Biochemist: The target is an FtsZ C-terminal domain-containing protein from Arcobacteraceae: MNENIIVDDADYKTILSKGGRVERFSGSFHNNDSEESVLKPIMNDLKYAKGLLVKFTLSNEDLSLGDIEKFMIKINEITNKDAAIIFGVYYEDLKAGTFKCDILISGLPEN

The starting binder is a nanobody, numbered sequentially rather than by an antibody scheme: EVQLVESGGGLVQAGGSLRLSCVASGIRIQFARMAWYRQPPGNERDWVATIYFRLTDYADSVKGRFTVSRDNAKNTLYLQMNSLEPEDTATYYCWDQARNIWGQGTLVTVSS

This is the structural model for those sequences.
């Protein structure tokens, strides 16, 4: 039984309130992709972020929370222990085995 | 709406054990960074323990005596407190780090 983990406007405000530089990341992936390959483009940002809002959108045909849990665990391991991290999970009519990942990253140091 | 409700506090003799519970609603604690804090009478809140995914961390004063854990199916955070001493007397709170939301607290009194 799959239910959404909903992210609301208050959650966005919480993450954006961390200030600093803000980055966004979006991509489409297969649930068999490695954590490293999915997160590689933002690895440094994850280490320095003060806020993360991470939204997963899963194929409603065949994916569930268990299929993407490894990515949530890895994000938590990389990200600073003091950071605010909020996860959302949604389901859409996507190609079997695939998911989208949209991440809002805040509180980054200025360049 | 996120709510955290602690329970399991009470009076216990020194050397005894107690397990506190924090039932969450409006969030899924399996993905949240959660902590226990305590406030001794007349004092400020002190950090006790943190749990997120595979990581736990403890204040030096409670290491080896307290264990934080969670039950994802019940959406409940636990604090197992062993070898209690009078200095552990406090109101214990659970905390959602991301949203800065606190429970109402549960009182633990340790008598000598």
């Amino acid at each position: 039984m799959n239910e959404n983990i909903i992210v609301d406007d208050a959650d966005y405000k919480t993450i954006l309130s961390k200030g600093g530089r803000v980055e966004r990341f979006s991509g489409s992936f297969h649930n068999n992709d490695s954590e490293e390959s999915v997160l590689k483009p933002i690895m440094n940002d994850l280490k320095y972020a003060k806020g993360l809002l991470v939204k997963f959108t899963l194929s409603n045909e065949d994916l569930s929370l268990g299929d993407i849990e490894k990515f949530m665990i890895k994000i938590n391991e990389i990200t600073n222990k003091d950071a605010a991290i909020i996860f959302g999970v949604y389901y859409e009519d996507l190609k079997a085995g695939t998911f989208k990942c949209d991440i809002l990253i805040s509180g980054l140091p200025e360049n | 709406e996120v709510q955290l409700v602690e329970s399991g506090g009470g009076l216990v003799q020194a050397g005894g054990s107690l397990r506190l519970s924090c039932v969450a609603s409006g969030i899924r604690i399996q993905f949240a960074r959660m902590a226990w804090y305590r406030q001794p009478p007349g004092n400020e809140r002190d950090w006790v323990a943190t749990i997120y995914f595979r990581l736990t961390d403890y204040a030096d004063s409670v290491k080896g005596r307290f264990t934080v854990s969670r039950d994802n199916a019940k959406n409940t955070l636990y604090l197992q407190m062993n070898s209690l001493e009078p200095e552990d007397t406090a109101t214990y709170y659970c905390w959602d780090q991301a949203r800065n939301i606190w429970g109402q607290g549960t009182l633990v009194t340790v008598s000598s």

How does it sit?

Structural biologist: All structures and binding effects here are computed predictions, not measurements. In CDR1, Arg28 pairs with target Glu3, and Phe31 lies against target Ile5, Leu65, Met72 and Phe87. Arg33 hydrogen-bonds to target Asn76 and the backbone of the following loop. CDR2's Tyr52 and Phe53 rest on the helix bearing Asn76. In CDR3, Gln97 binds that loop's backbone, Ala98 meets the target strand at Ala84 and Ile86, and Arg99 pairs with target Asp11.

Biochemist: Does it bind better with Phe31Leu/Arg33Thr/Ala98Glu?

Structural biologist: No, it is predicted to bind far worse, with no reliable placement. Threonine is probably too short to reproduce Arg33's hydrogen bonds, and Glu98 brings charge to a nonpolar spot, though neither is tested alone.

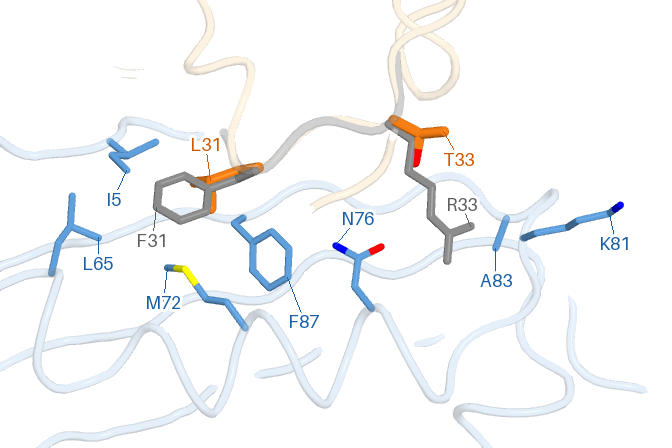
Arg33Thr and Phe31Leu laid onto the earlier pose near target Met72, Asn76 and Lys81, with old side chains gray, new ones orange and target residues blue. Dashes in these pictures mark polar contacts in a single prediction; a bond that most other predictions lack is treated as absent in the text.

Biochemist: Give me a call on Phe31Leu/Arg33Gly/Gln97Ile: keep, cut, or indifferent?

Structural biologist: Cut; predicted binding worsens greatly, and the pose is uncertain. Neither glycine nor isoleucine can offer the side-chain hydrogen bonds that Arg33 and Gln97 make to the target loop.

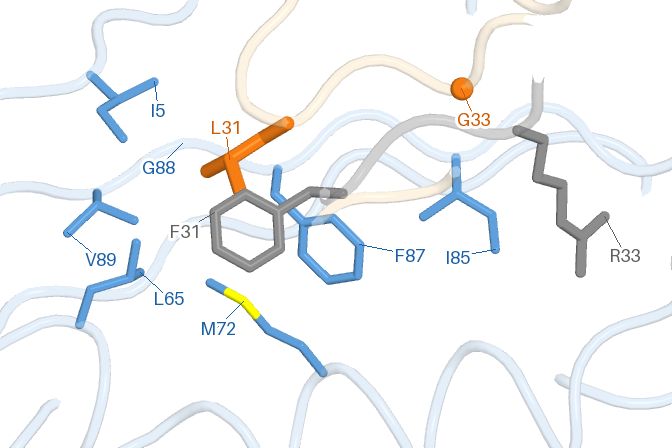
Phe31Leu and Arg33Gly near target Leu65, Met72, Ile85 and Phe87.

Biochemist: Briefly, how does Tyr52Gly/Ala98Gly change binding?

Structural biologist: It erodes predicted binding, and the nanobody sits differently. Position 52 loses target Asn76, while Gly98 trades the strand contact for a backbone hydrogen bond with target Ile6.

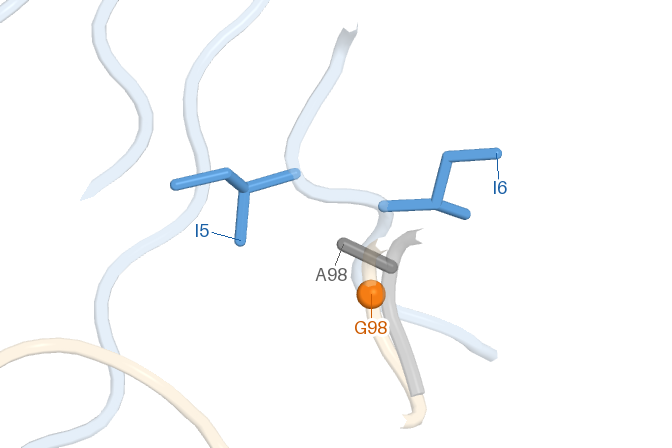
Ala98Gly near target Ile5 and Ile6, with the old binder laid onto the new pose.

Biochemist: Does Phe31Leu/Phe53Tyr/Arg54Lys leave binding intact?

Structural biologist: Yes, essentially untouched in the prediction. Leu31 keeps phenylalanine's partners, so it is an unlikely culprit in the first two steps. Tyr53 shifts from target Ile73 and Asn76 toward Leu65 and Glu69, and Lys54 gains a salt bridge with that glutamate, without net benefit. The starting design remains the current lead.

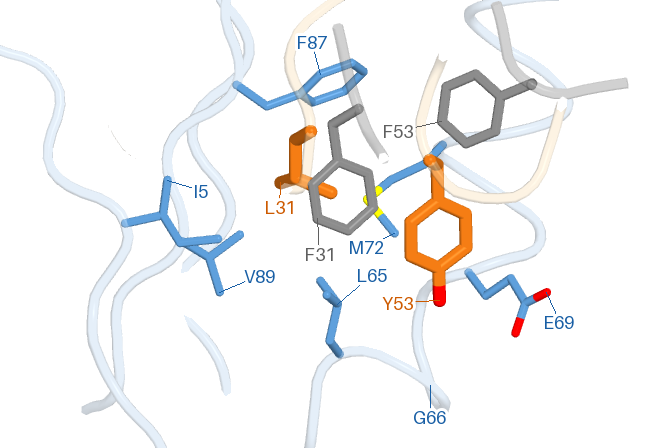
Phe31Leu and Phe53Tyr near target Leu65, Glu69, Met72 and Phe87.

Biochemist: Is binding better with Arg28Lys/Phe31Tyr/Arg54Lys?

Structural biologist: Yes, predicted binding is better, and this becomes the current lead. Lys28 preserves the salt bridge to target Glu3. Tyr31 keeps target Ile5, Leu65 and Met72 but drops Phe87, and position 54 still has no lasting partner. These contacts don't explain the gain.

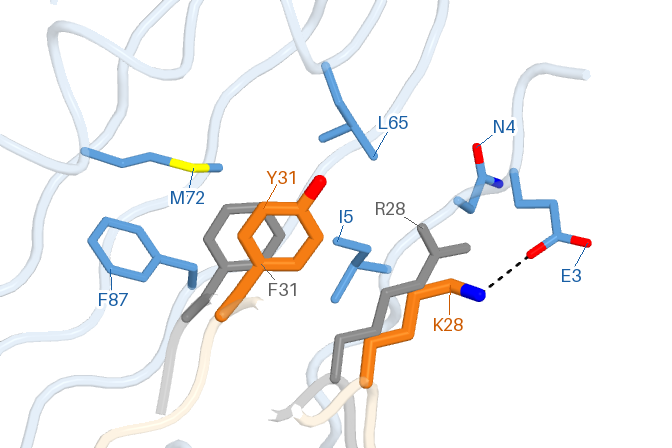
Phe31Tyr and Arg28Lys near target Glu3, Ile5, Leu65 and Met72.

Biochemist: Keep, cut, or indifferent on Phe53Pro/Asp57Glu/Ala98Val?

Structural biologist: Cut; modelled binding falls sharply, and no dependable pose emerges. Asp57 only grazes target Lys81, so the likelier causes are losing Phe53's ring from target Met72, Ile73 and Phe87, or crowding the strand with branched Val98.

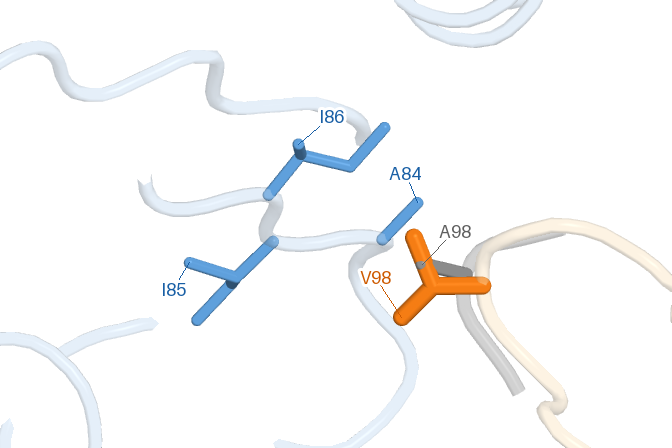
Ala98Val beside target Ala84, Ile85 and Ile86.

Biochemist: What does Tyr52Gly/Gln97Lys/Ala98Ser do to binding?

Structural biologist: It severely erodes predicted binding and changes the pose. Gly52 loses target Asn76, Lys97 leaves the loop backbone for target Asp8 and Asp11, and Ser98 moves to target Ile5 and Ile6. The new salt bridges apparently cannot replace the original hold.

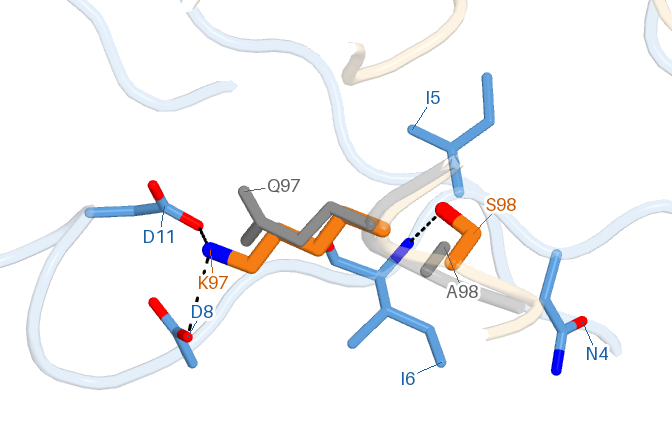
Ala98Ser and Gln97Lys near target Ile6, Asp8 and Asp11, with the old binder laid onto the new pose.

Biochemist: Does binding survive Lys28Arg/Ala98Gly?

Structural biologist: Yes, it is predicted to be about the same, so the current lead stays. Arg28 pairs with target Glu3 as lysine does. Gly98 only brushes the strand and Phe53 loses target Phe87, suggesting that Ala98's methyl is dispensable here.

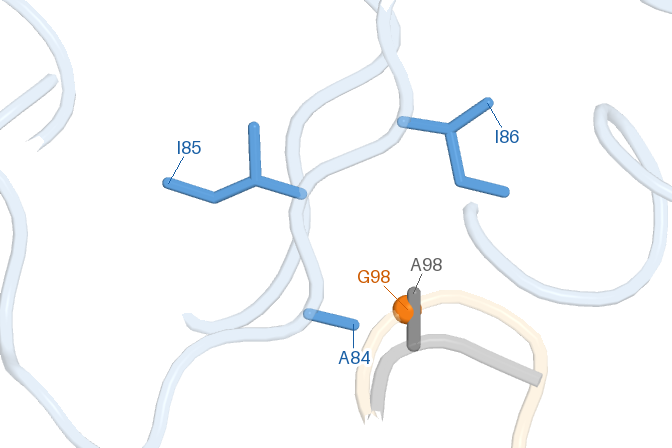
Ala98Gly next to target Ala84, Ile85 and Ile86.

Biochemist: Does the current lead bind better with Tyr52Gly/Ala98Gly?

Structural biologist: No, far worse by prediction. Both glycines merely skim the surfaces their predecessors rest on, target Asn76 and the strand. Since the previous step tolerates Gly98, losing Tyr52 looks costly in this background.

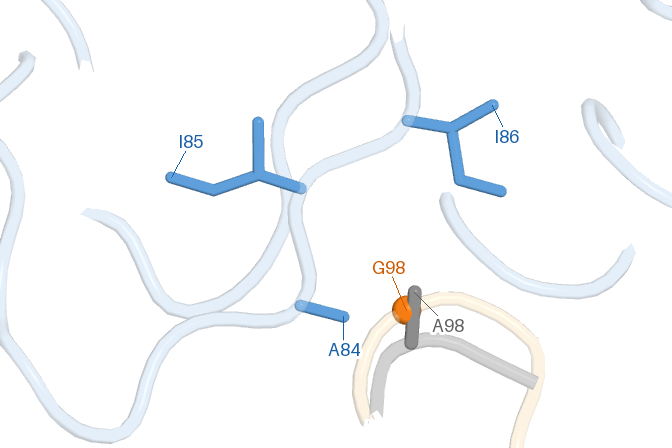
Ala98Gly alongside target residues Ala84 to Ile86.

Biochemist: Your call on Tyr31Trp/Arg33Thr/Ala98Phe?

Structural biologist: Cut; expected binding is much weaker, with no trustworthy placement. Arg33's hydrogen bonds are again removed, and larger rings at 31 and 98 may not fit, but the effects can't be separated.

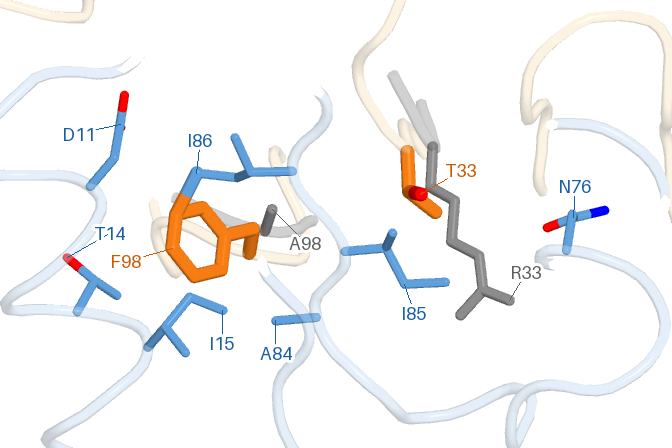
Arg33Thr and Ala98Phe near target Thr14, Asn76, Ala84 and Ile86.

Biochemist: How does Lys28Arg/Tyr31Phe affect binding?

Structural biologist: It erodes predicted binding. Arg28 keeps target Glu3 and Phe31 regains target Phe87, while Arg33 loses its hydrogen bond to the backbone of target Thr79. Arg28 is tolerated alongside Gly98, so I suspect the missing tyrosine hydroxyl.

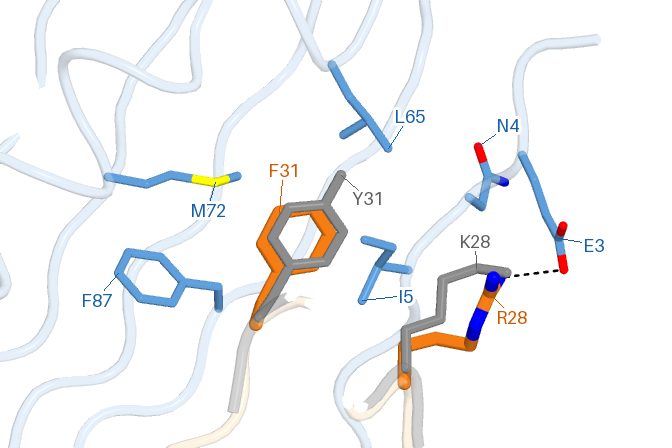
Tyr31Phe and Lys28Arg near target Glu3, Ile5, Met72 and Phe87.

Biochemist: Does Asp57Arg/Ala98Val leave binding intact?

Structural biologist: No, it badly impairs modelled binding and leaves the pose unresolved. Arg57 would put positive charge near target Lys81, and Val98 again adds bulk against the strand. Either could be responsible.

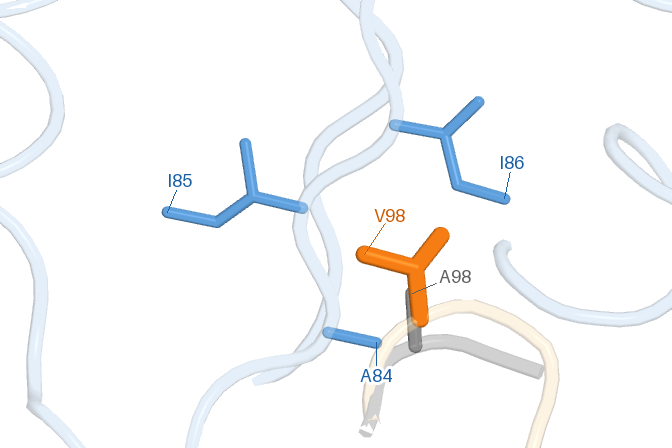
Ala98Val laid onto the earlier pose beside target Ala84, Ile85 and Ile86.

Biochemist: Does the nanobody bind better with Gln30Arg/Ala98Gly?

Structural biologist: Yes, the prediction is better, and both substitutions enter the current lead. Gln30 hardly reaches target Glu69, whereas the longer, positive Arg30 forms a salt bridge with it. Gly98 again loosens the strand contact and Phe53 loses target Phe87, so the salt bridge is the likelier source of the gain.

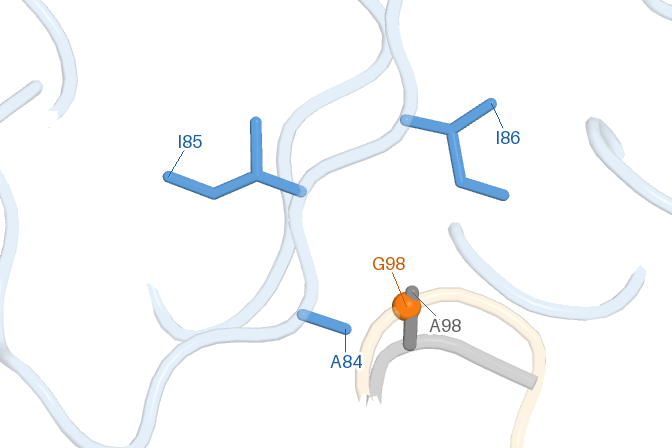
Ala98Gly with target Ala84, Ile85 and Ile86.

Biochemist: And Tyr52Gly/Lys54Asp: keep, cut, or indifferent?

Structural biologist: Keep; predicted binding improves, making this the current lead. Gly52 replaces ring packing on target Asn76 with a hydrogen bond from its own backbone. Phe53 regains target Phe87, and Leu55 reaches target Glu77, though Asp54, like the lysine, has no stable partner. CDR2 may be settling closer to the helix. Earlier Gly52 variants fare poorly, so its value seems to depend on context, perhaps Asp54 or Arg30.

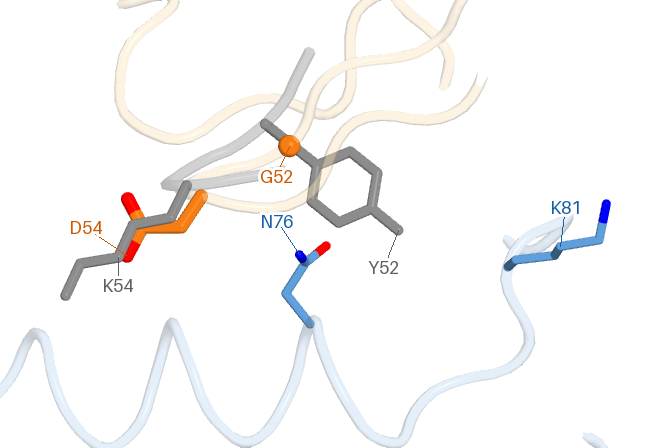
Tyr52Gly and Lys54Asp near target Asn76 and Lys81.

Biochemist: How does Leu55Ser/Gln97Lys/Gly98Ser change binding?

Structural biologist: It strongly erodes predicted binding. Ser55 loses target Glu77. Lys97 gains a salt bridge with target Asp82 but gives up the backbone hydrogen bonds to Asp82 and Ala83. Ser98 bonds to the backbone of target Ile85, while Gly52 loses target Asn76. The additions apparently don't cover the losses.

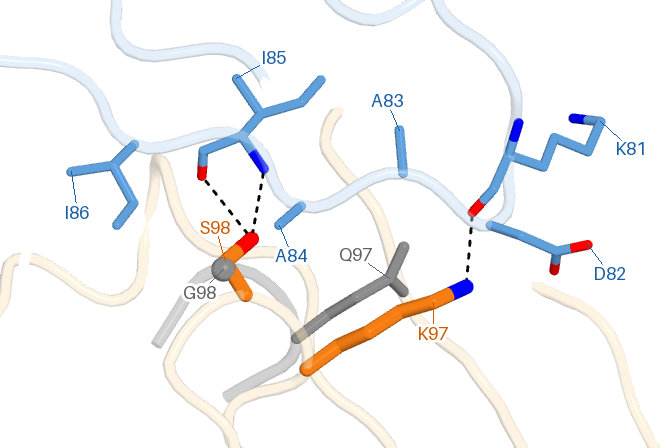
Gly98Ser and Gln97Lys near target Lys81, Asp82, Ala83 and Ile85.

Biochemist: Is binding intact with Phe53Lys/Gly98Lys?

Structural biologist: No, predicted binding is heavily impaired and the pose changes. Position 53 leaves the helix for a backbone hydrogen bond with target Glu3, while Lys98 reaches target Ile5, Asp11 and Ile86. Lysine is probably a poor match for the nonpolar patch that Phe53 covers.

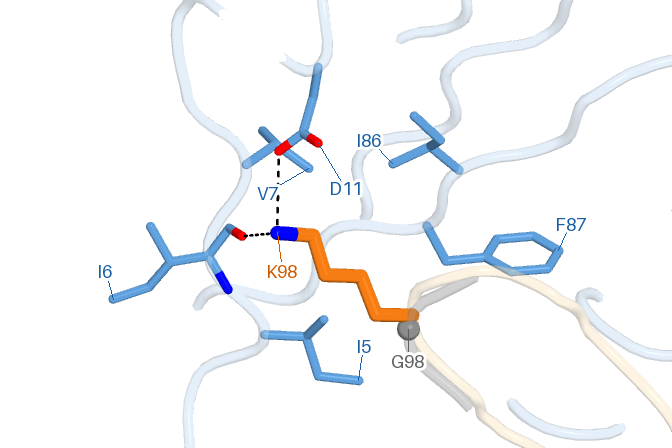
Gly98Lys near target Ile5, Asp11, Ile86 and Phe87, with the old binder laid onto the new pose.

Biochemist: Does Phe53Ile/Asp57Tyr make it bind better?

Structural biologist: No, far worse in the model. Ile53 keeps target Met72, Ile73 and Phe87, but both it and Gly52 lose target Asn76. Tyr57 now leans on target Lys81 and Asp54 on target Ile73. Hydrophobicity alone may not suffice at 53, although Tyr57 could share the blame.

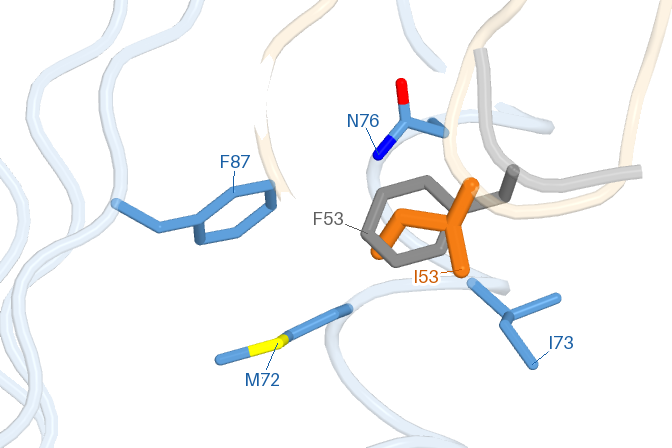
Phe53Ile near target Met72, Ile73, Asn76 and Phe87.

Biochemist: Which design is best overall?

Structural biologist: The one carrying Arg28Lys/Gln30Arg/Phe31Tyr/Tyr52Gly/Arg54Asp/Ala98Gly. It is predicted to bind far better than the start, with a confidently modelled interface: EVQLVESGGGLVQAGGSLRLSCVASGIKIRYARMAWYRQPPGNERDWVATIGFDLTDYADSVKGRFTVSRDNAKNTLYLQMNSLEPEDTATYYCWDQGRNIWGQGTLVTVSS

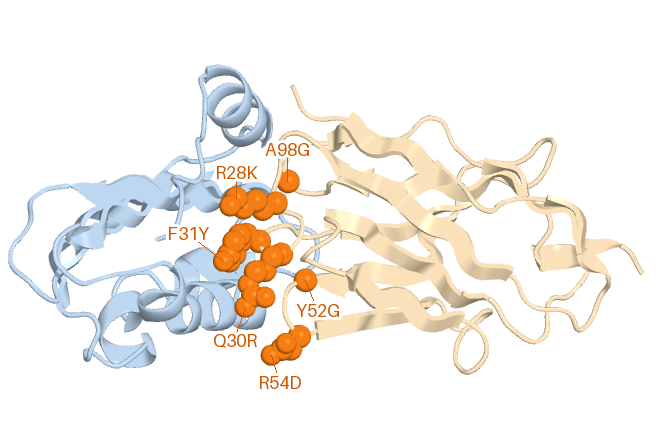
The whole final complex, with the target pale blue, the binder pale orange and side chains that differ from the start as orange spheres.

Biochemist: So what does this target want from a binder?

Structural biologist: The predictions favor Arg33 and Gln97 as hydrogen-bond donors to the target backbone between Asn76 and Ala83. They favor aromatic rings on the nonpolar patch around target Met72: Phe53, and Tyr31, which in the final model also hydrogen-bonds to target Glu69. Around these, positive side chains at binder positions 28, 30 and 99 meet target Glu3, Glu69 and Asp11.

Binder position 98 does best as glycine or alanine. Gly52 can bond to target Asn76, with Leu55 resting on target Glu77, but is favored only in the design that also has Arg30 and Asp54.

Avoid shortening Arg33, replacing Gln97, enlarging position 98 or removing the ring at 53. Every variant doing so is predicted to bind far worse, though each carries other substitutions too. Extra salt bridges appear to be no bargain when they cost the backbone hydrogen bonds or the pose.